The starting design is a 66-residue minibinder whose three helices lie against a largely helical surface of its target, an HTH arsR-type domain-containing protein.

Target sequence: MKPRCCIDNKTLREVGRTAGLLKIIAEENRLKILCTLKVGERCACDIADDIGIPQNLASHHLKALKDERLIESRKEGVRVIYRINKKAVSKFNSLLNDFLQAYE

Starting design: SIKELLEAAKEDEEYERFFREIYEALKKIVKFLSRNSSADKSLIRRLSRIASNLSRDIEEFERARA

The predicted pose of the binder on its target:
Amino acid sequence: MKPRCCIDNKTLREVGRTAGLLKIIAEENRLKILCTLKVGERCACDIADDIGIPQNLASHHLKALKDERLIESRKEGVRVIYRINKKAVSKFNSLLNDFLQAYE
Amino acid sequence: SIKELLEAAKEDEEYERFFREIYEALKKIVKFLSRNSSADKSLIRRLSRIASNLSRDIEEFERARA
């Protein structure tokens, strides 16, 4: 048995982070954006075209995902290129998998 | 580990809240995937089963505290 005080602090942070990230991800347009970026990096205009929404709305969702560091951006000339933040997604997948194993 | 998380949720409403948030998000994700004709059906089935098990545990947390 592990002491509650030692587990609760780290456990609370990890479960809280998992819940927070899932809340951000669980939106239709954000899920579409993430599915598109799994294939490869894209500029904001291509993302908007791929998922069928106005570019301003796509930019709003991209900002939300970037603010949580689930995606990254870089400038390439006049374009802003977005990509999956592989480190952040890997950490999230590890936390989520630990959680999901209890329910399989 | 996961059993430790479940035991903490029985005693601490803050932990239960996180399980509720995960459950609600998984429901939305399953709904999204179910509308997508190209989505992996085995993934949908896995997430749906997990959401069902979460719902059952959340109900037990509430009964344990009642």
């Amino acid at each position: 048995m592990k002491p509650r005080c030692c587990i609760d602090n780290k456990t609370l942070r990890e479960v809280g982070r998992t819940a927070g990230l899932l809340k951000i991800i669980a939106e239709e347009n954000r899920l579409k954006i993430l599915c598109t970026l799994k294939v490869g990096e894209r500029c904001a205009c291509d993302i908007a075209d791929d998922i069928g929404i106005p570019q301003n709305l796509a930019s709003h969702h991209l900002k939300a995902l970037k603010d949580e560091r689930l995606i990254e951006s870089r400038k390439e000339g006049v374009r802003v290129i977005y990509r999956i933040n592989k480190k952040a997604v890997s950490k999230f997948n590890s936390l989520l998998n630990d959680f999901l194993q209890a329910y399989e | 580990s996961i059993k430790e998380l479940l035991e903490a949720a029985k005693e601490d409403e803050e932990y239960e809240r996180f399980f509720r948030e995960i459950y609600e998000a998984l429901k939305k994700i399953v709904k999204f995937l179910s509308r997508n004709s190209s989505a992996d059906k085995s993934l949908i089935r896995r997430l749906s089963r997990i959401a069902s098990n979460l719902s059952r545990d959340i109900e037990e947390f509430e009964r344990a505290r009642a």

Binder helix 2 runs along the site, placing Phe18 on target Val15 and Gly16, Ile22 among target Ala19, Leu22 and Phe99, and Ile29 and Phe32 on target Leu31. Helix 3 covers the target's C-terminal Leu100, Tyr103 and Glu104, while helix 1 reaches target Val15, Phe99 and Tyr103.

All structures and effects here are computed, so each outcome reflects a prediction and not an experiment. Each mutant is made from and compared with the working design, the best so far, which is initially the starting design.

## Mutant 1: I29Y, I50M

The predicted effect of I29Y with I50M is strongly negative. Binder Ile29 ordinarily rests on target Ala26 and Leu31, and binder Ile50 on target Leu100, Tyr103 and Glu104. The mutant cannot be placed reliably, so a poor fit at either site is only a guess.

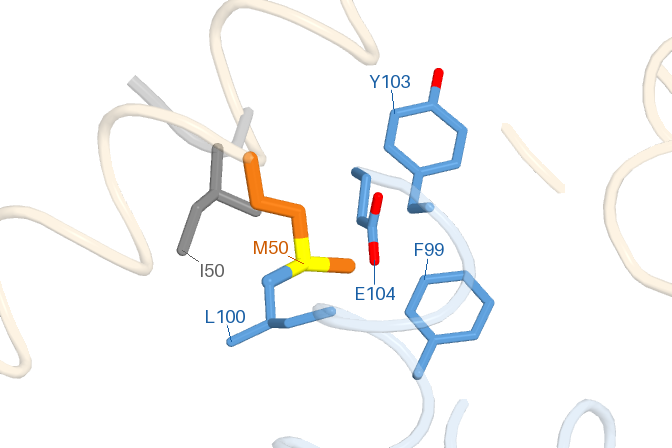
I50M, with the old side chain in gray, the new in orange, and target Phe99, Leu100, Tyr103 and Glu104 in blue. Only one of the repeated predictions is pictured each time, with dashes for its possible hydrogen bonds; only those that persist from model to model count as bonds in the text.

## Mutant 2: I2L, R46I

I2L with R46I leaves predicted affinity essentially unchanged, and neither is kept. Binder Leu2 meets target Phe99 and Ala102 as isoleucine does. Binder Ile46 retains target Leu100 but gives up the salt bridge to Glu104, which suggests that this charge pair is dispensable.

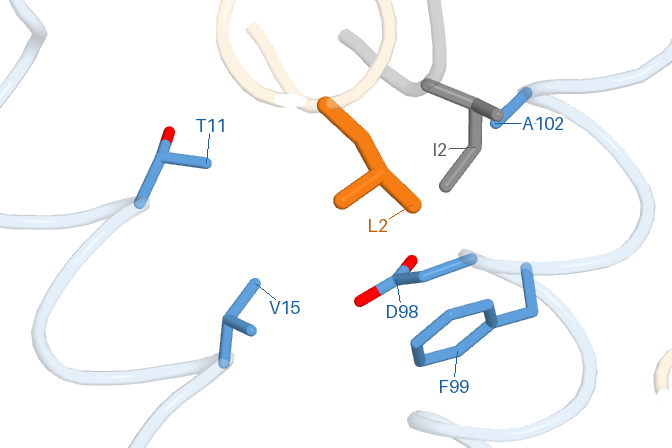
I2L near target Asp98, Phe99 and Ala102.

## Mutant 3: L5F, Y15F

With L5F and Y15F, the mutant scores below the working design. Binder Phe5 adds target Ile7 and Leu12 to the leucine's contacts, and binder Phe15 extends from target Leu12 to Arg4 and Ile7. The broader packing does not explain the decline.

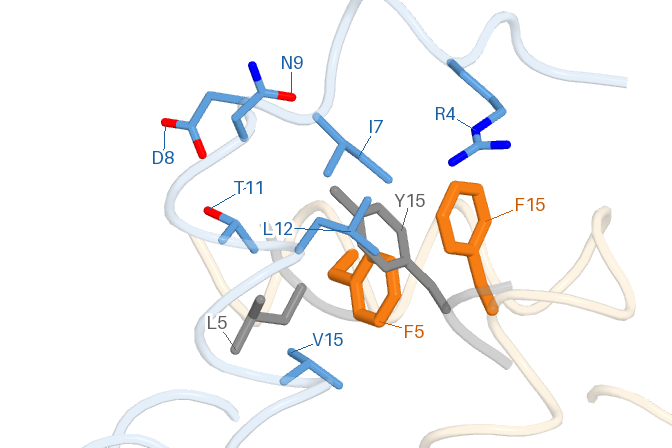
L5F and Y15F with target Arg4, Ile7, Thr11, Leu12 and Val15.

## Mutant 4: R46K, N53R

The mutant carrying R46K and N53R ranks about level with the working design, which stays. Binder Lys46 trades the salt bridge with target Glu104 for a hydrogen bond to Asn97 and contact with Leu96. Binder Arg53, like the asparagine, bonds to the backbone of target Tyr103. Both positions appear tolerant.

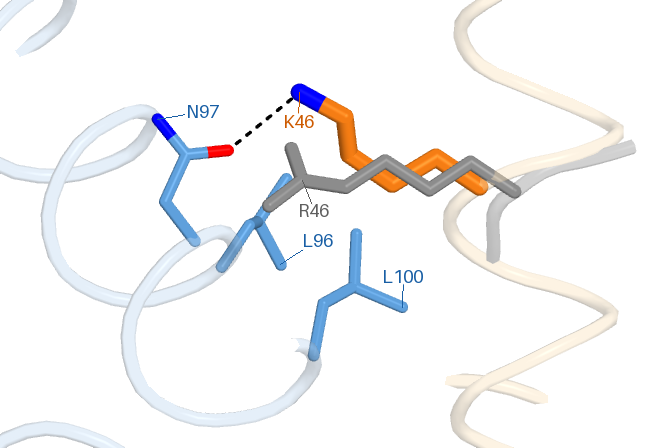
R46K by target Leu96, Asn97 and Leu100, with the old binder laid onto the new pose.

## Mutant 5: E4V, I22D

Predicted affinity is far lower with E4V and I22D, and no dependable pose emerges. Binder Glu4 only grazes target Ile7, whereas binder Ile22 sits among target Ala19, Leu22 and Phe99. The likelier cause is aspartate, whose charge is costly to bury among nonpolar groups.

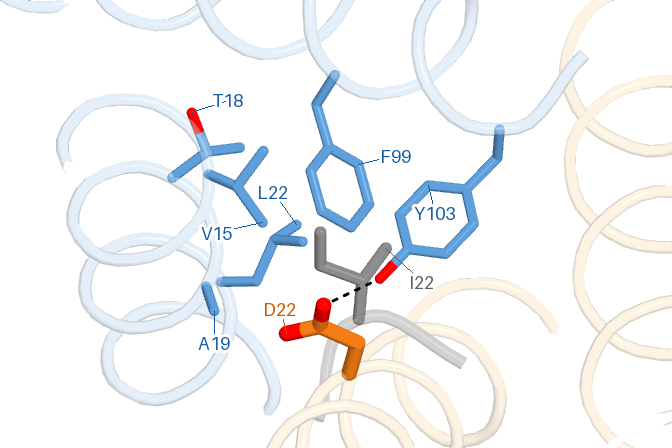
I22D among target Ala19, Leu22 and Phe99.

## Mutant 6: I22W, R49N

Combining I22W with R49N has a large negative predicted effect. Binder Trp22 keeps the isoleucine's partners and also reaches target Thr18 and Leu96, while binder Asn49 loses a marginal contact with target Glu104. The indole may be too bulky for the helices to settle together well.

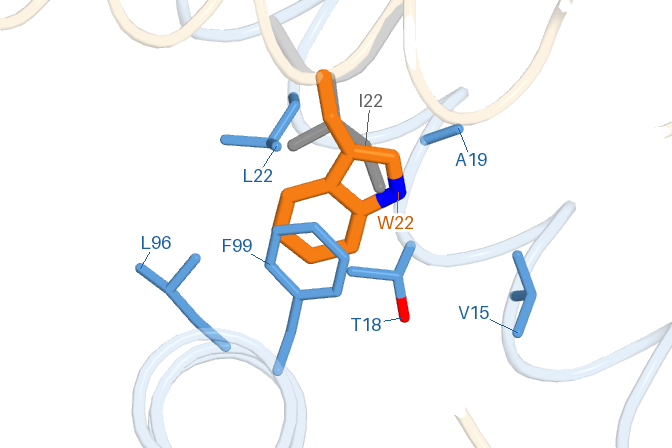
I22W with target Thr18, Ala19, Leu22, Leu96 and Phe99.

## Mutant 7: I2L, Y15P

Together, I2L and Y15P are neutral in the prediction and are not adopted. Binder Leu2 shifts from target Phe99 and Ala102 to Tyr103, and binder Pro15 still touches target Leu12. Proline usually disrupts helices, but is perhaps tolerated here because it lies near the start of helix 2.

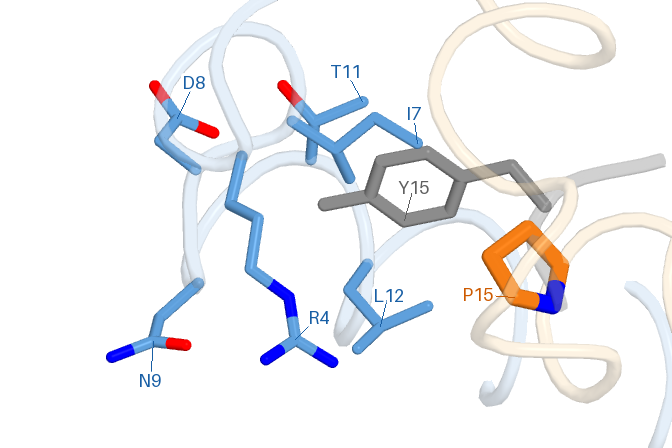
Y15P near target Arg4, Ile7 and Leu12.

## Mutant 8: R49E, N53L

R49E with N53L makes no clear difference to the ranking, so the working design stands. Binder Glu49 touches target Leu100, where the arginine only brushes Glu104. Binder Leu53 stays against target Tyr103 without the asparagine's hydrogen bond, suggesting that this bond is not essential.

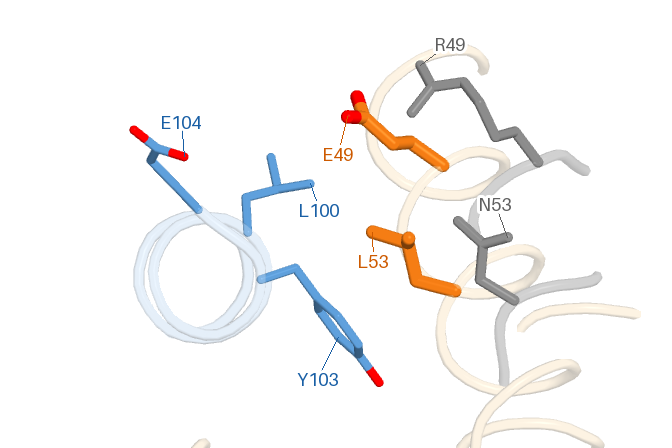
N53L and R49E beside target Leu100, Tyr103 and Glu104.

## Mutant 9: I50L, L54R

The pair I50L and L54R scores far below the working design and yields no trustworthy pose. Binder Leu54 normally lies on target Phe99 and Tyr103, where a charged arginine is probably hard to bury. Altered branching at binder position 50, against target Leu100, may also contribute.

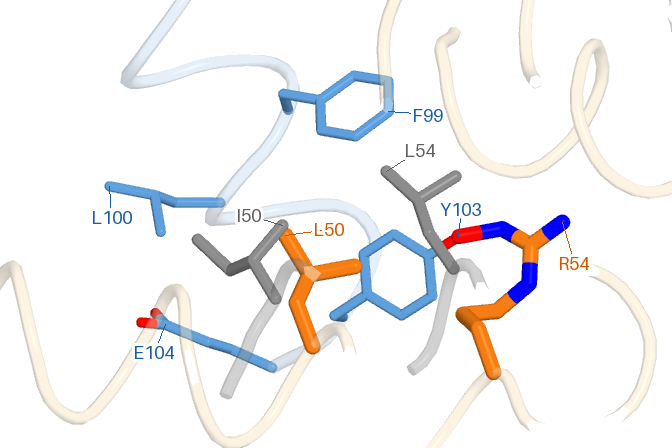
I50L and L54R with target Phe99, Leu100, Tyr103 and Glu104.

## Mutant 10: L6M, S38V

Predicted affinity is far higher with L6M and S38V, and this mutant becomes the working design. Binder Met6 meets target Tyr103 as leucine does, and binder loop position 38 has no lasting target contact before or after. Flexible methionine may fit the ring better, but the contacts neither explain the gain nor assign it to one mutation.

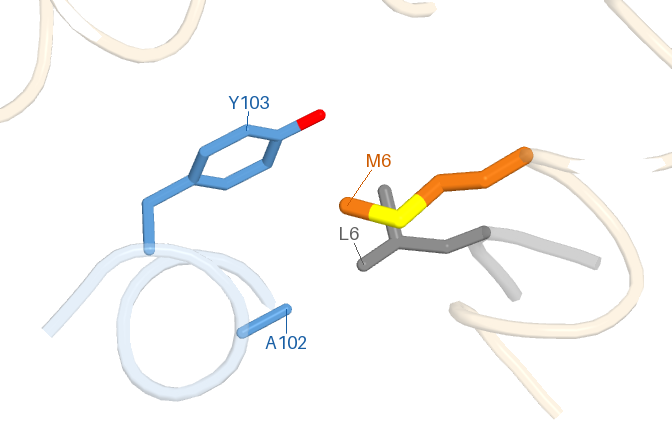
L6M beside target Ala102 and Tyr103.

## Mutant 11: A25M, I29M

A25M with I29M ranks much lower than the working design. Binder Met25 spreads from target Leu22 to Lys23 and Ala26, and binder Met29 adds target Leu22 and Ile25. Elsewhere on helix 2, binder Phe18 leaves target Gly16 and binder Lys28 leaves target Ala26, so the longer side chains may disturb the helix's seating.

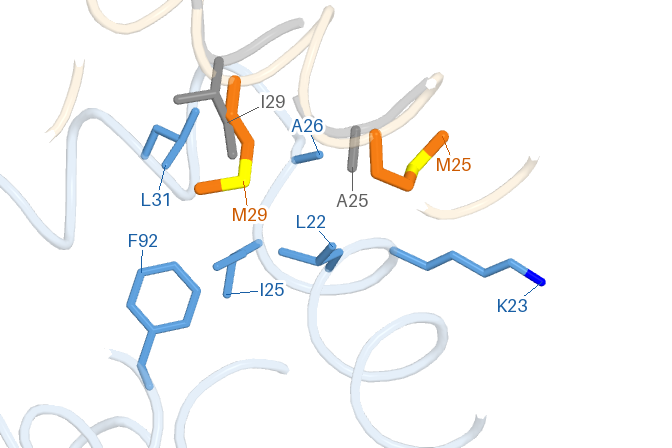
I29M and A25M with target Leu22, Lys23, Ile25, Ala26 and Leu31.

## Mutant 12: F32I, N53V

For F32I with N53V, the predicted effect is sharply negative. Binder Ile32 gains target Glu27 but loses the ring's contacts with Lys32 and Cys35. Binder Val53 loses the hydrogen bond to target Tyr103. Since N53L loses that bond without evident cost, the missing ring is the stronger suspect, although valine is also a poorer helix former than leucine.

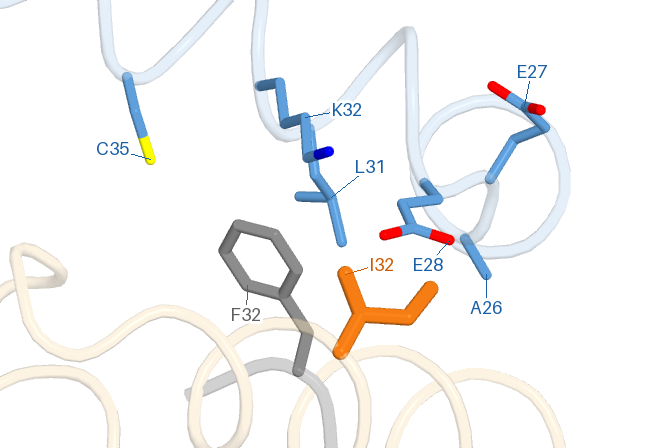
F32I with target Glu27, Glu28, Leu31, Lys32 and Cys35.

## Mutant 13: Y15S, A25S

Y15S and A25S together lower predicted affinity. Binder Ser15 loses the tyrosine's current contacts with target Arg4, Ile7 and Leu12. Binder Ser25 keeps target Leu22 and adds a hydrogen bond to the Lys23 backbone, which apparently cannot offset the lost packing or serine's weak preference for helices.

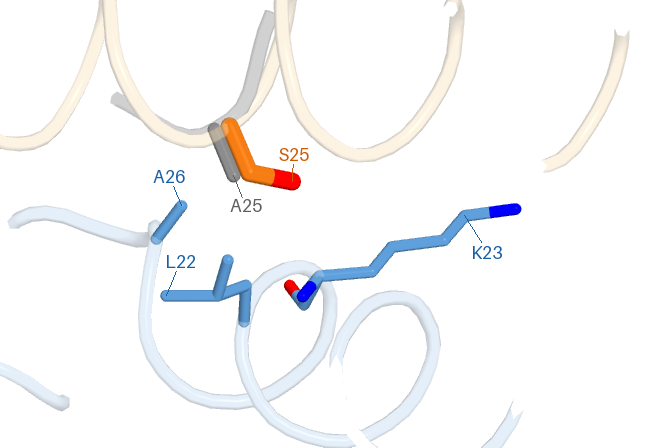
A25S beside target Leu22, Lys23 and Ala26.

## Mutant 14: L43Y, R46W

With L43Y and R46W, the mutant scores above the working design and replaces it. Binder Tyr43 hydrogen-bonds to target Asn97, where leucine makes no steady contact. Binder Arg46 by now only skims target Glu104, whereas Trp46 hydrogen-bonds to it and lies across target Leu100 and Gln101. Aromatic rings bearing polar groups seem to suit this partly polar edge, though their separate shares are unknown.

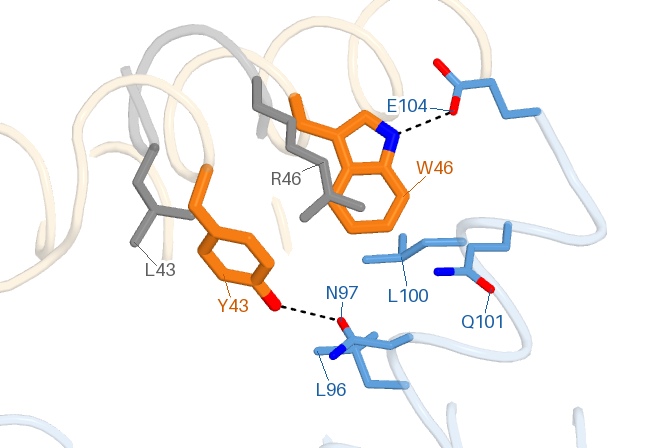
R46W and L43Y with target Asn97, Leu100, Gln101 and Glu104.

## Mutant 15: I50H, D57V

Introducing I50H and D57V gives much lower predicted affinity. Binder His50 hydrogen-bonds to target Glu104 but leaves Tyr103, and binder Val57 loses the aspartate's hydrogen bond to that tyrosine. Binder Trp46 also parts from target Gln101 and Glu104. The new bond seems a poor exchange for these losses.

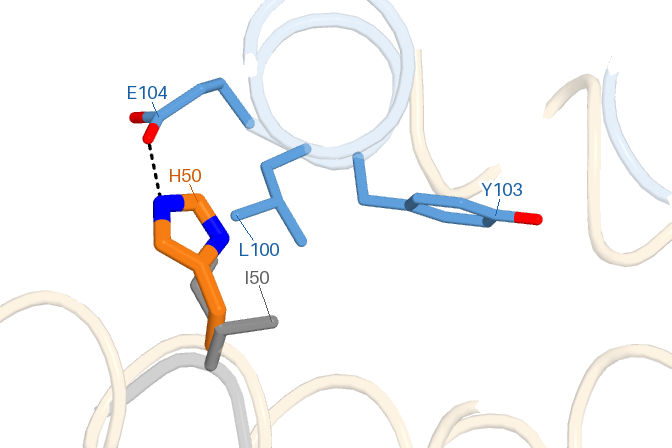
I50H among target Leu100, Tyr103 and Glu104.

## Mutant 16: K28E, Y43L

The predicted effect of K28E with the reversion Y43L is negative. Binder Glu28 still touches target Ala26, while binder Leu43 forfeits the hydrogen bond to target Asn97. This fits a useful role for the tyrosine, but the charge reversal could also be responsible.

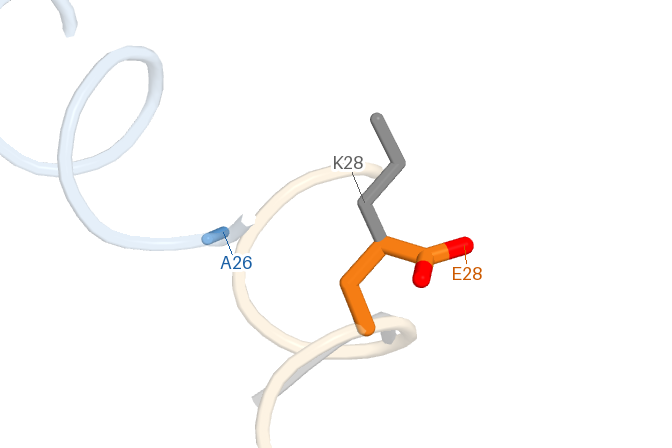
K28E beside target Ala26.

## Mutant 17: D12M, F18Y

D12M with F18Y ranks lower than the working design. Binder Met12 brings a previously unengaged loop position onto target Met1 and Lys2, and binder Tyr18 adds target Leu12 and Ala19. The pose shifts, however, and binder Ser1 loses its backbone hydrogen bonds to target Asp8 and Thr11, which may outweigh the additions.

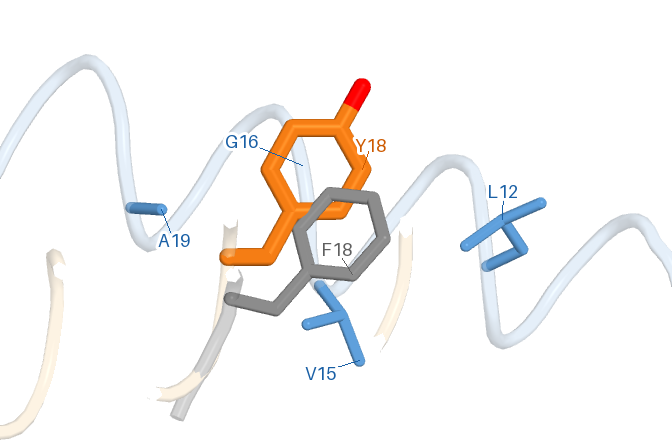
F18Y with target Leu12, Val15, Gly16 and Ala19.

## Mutant 18: R17Y, I22V

The mutant with R17Y and I22V scores far below the working design. Binder position 17 goes from no steady contact to a faint one with target Lys23. Binder Val22 keeps the isoleucine's partners, but nearby binder Phe19 loses target Phe99. Valine, one carbon smaller, may underfill the site, though its effect is not isolated.

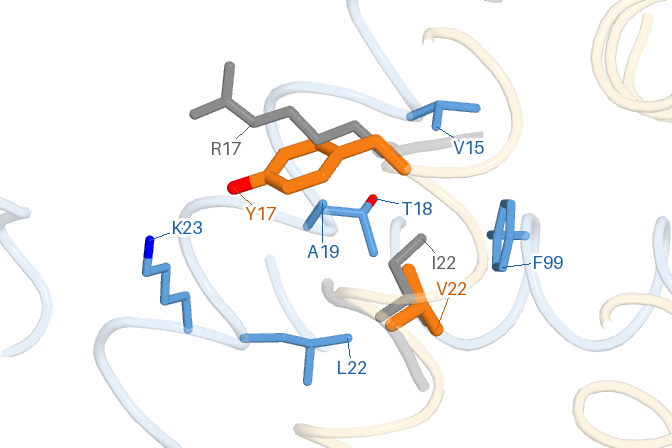
I22V and R17Y with target Ala19, Leu22, Lys23 and Phe99.

## The resulting design

The best design overall is mutant 14, carrying L6M, S38V, L43Y and R46W. It ranks far higher than the start, and its interface is predicted with confidence.

Final design: SIKELMEAAKEDEEYERFFREIYEALKKIVKFLSRNSVADKSYIRWLSRIASNLSRDIEEFERARA

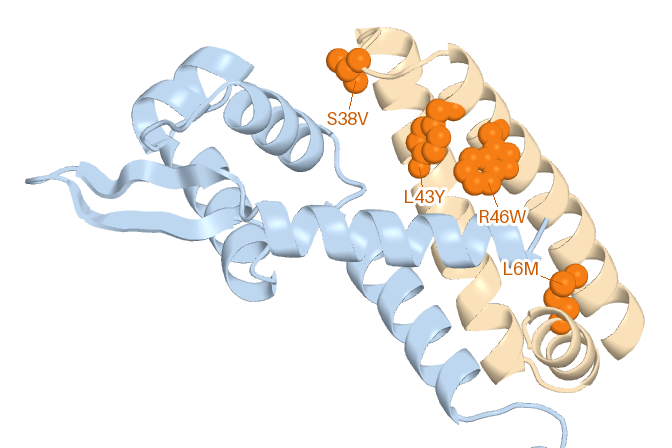
The whole final complex, with the target pale blue, the binder pale orange, and the side chains changed by L6M, S38V, L43Y and R46W as orange spheres.

## What the target wants

The predictions favor a closely fitted hydrophobic core, although paired mutations make each preference an inference. Binder position 22 appears to need isoleucine against target Ala19, Leu22 and Phe99, since charged, larger and smaller replacements all accompany steep declines. The predictions also favor keeping binder Ala25 small, Ile29 against target Ala26, and an aromatic Phe32 against target Leu31, Lys32 and Cys35.

Around target Tyr103, the favored binder offers nonpolar Met6, Ile50 and Leu54, with a hydrogen bond from Asp57. Met6 is best kept with the loop residue Val38, because they are tested only together. Binder Tyr43 and Trp46 extend the interface with aromatic side chains that hydrogen-bond to target Asn97 and Glu104. Binder positions 2 and 53 allow some variation.

The changes to avoid, on these predictions, are charged or polar groups in the core, added bulk along the middle of helix 2, and trimming side chains that already fit. Extra contacts alone are a poor guide, since several mutants gain them and still rank lower.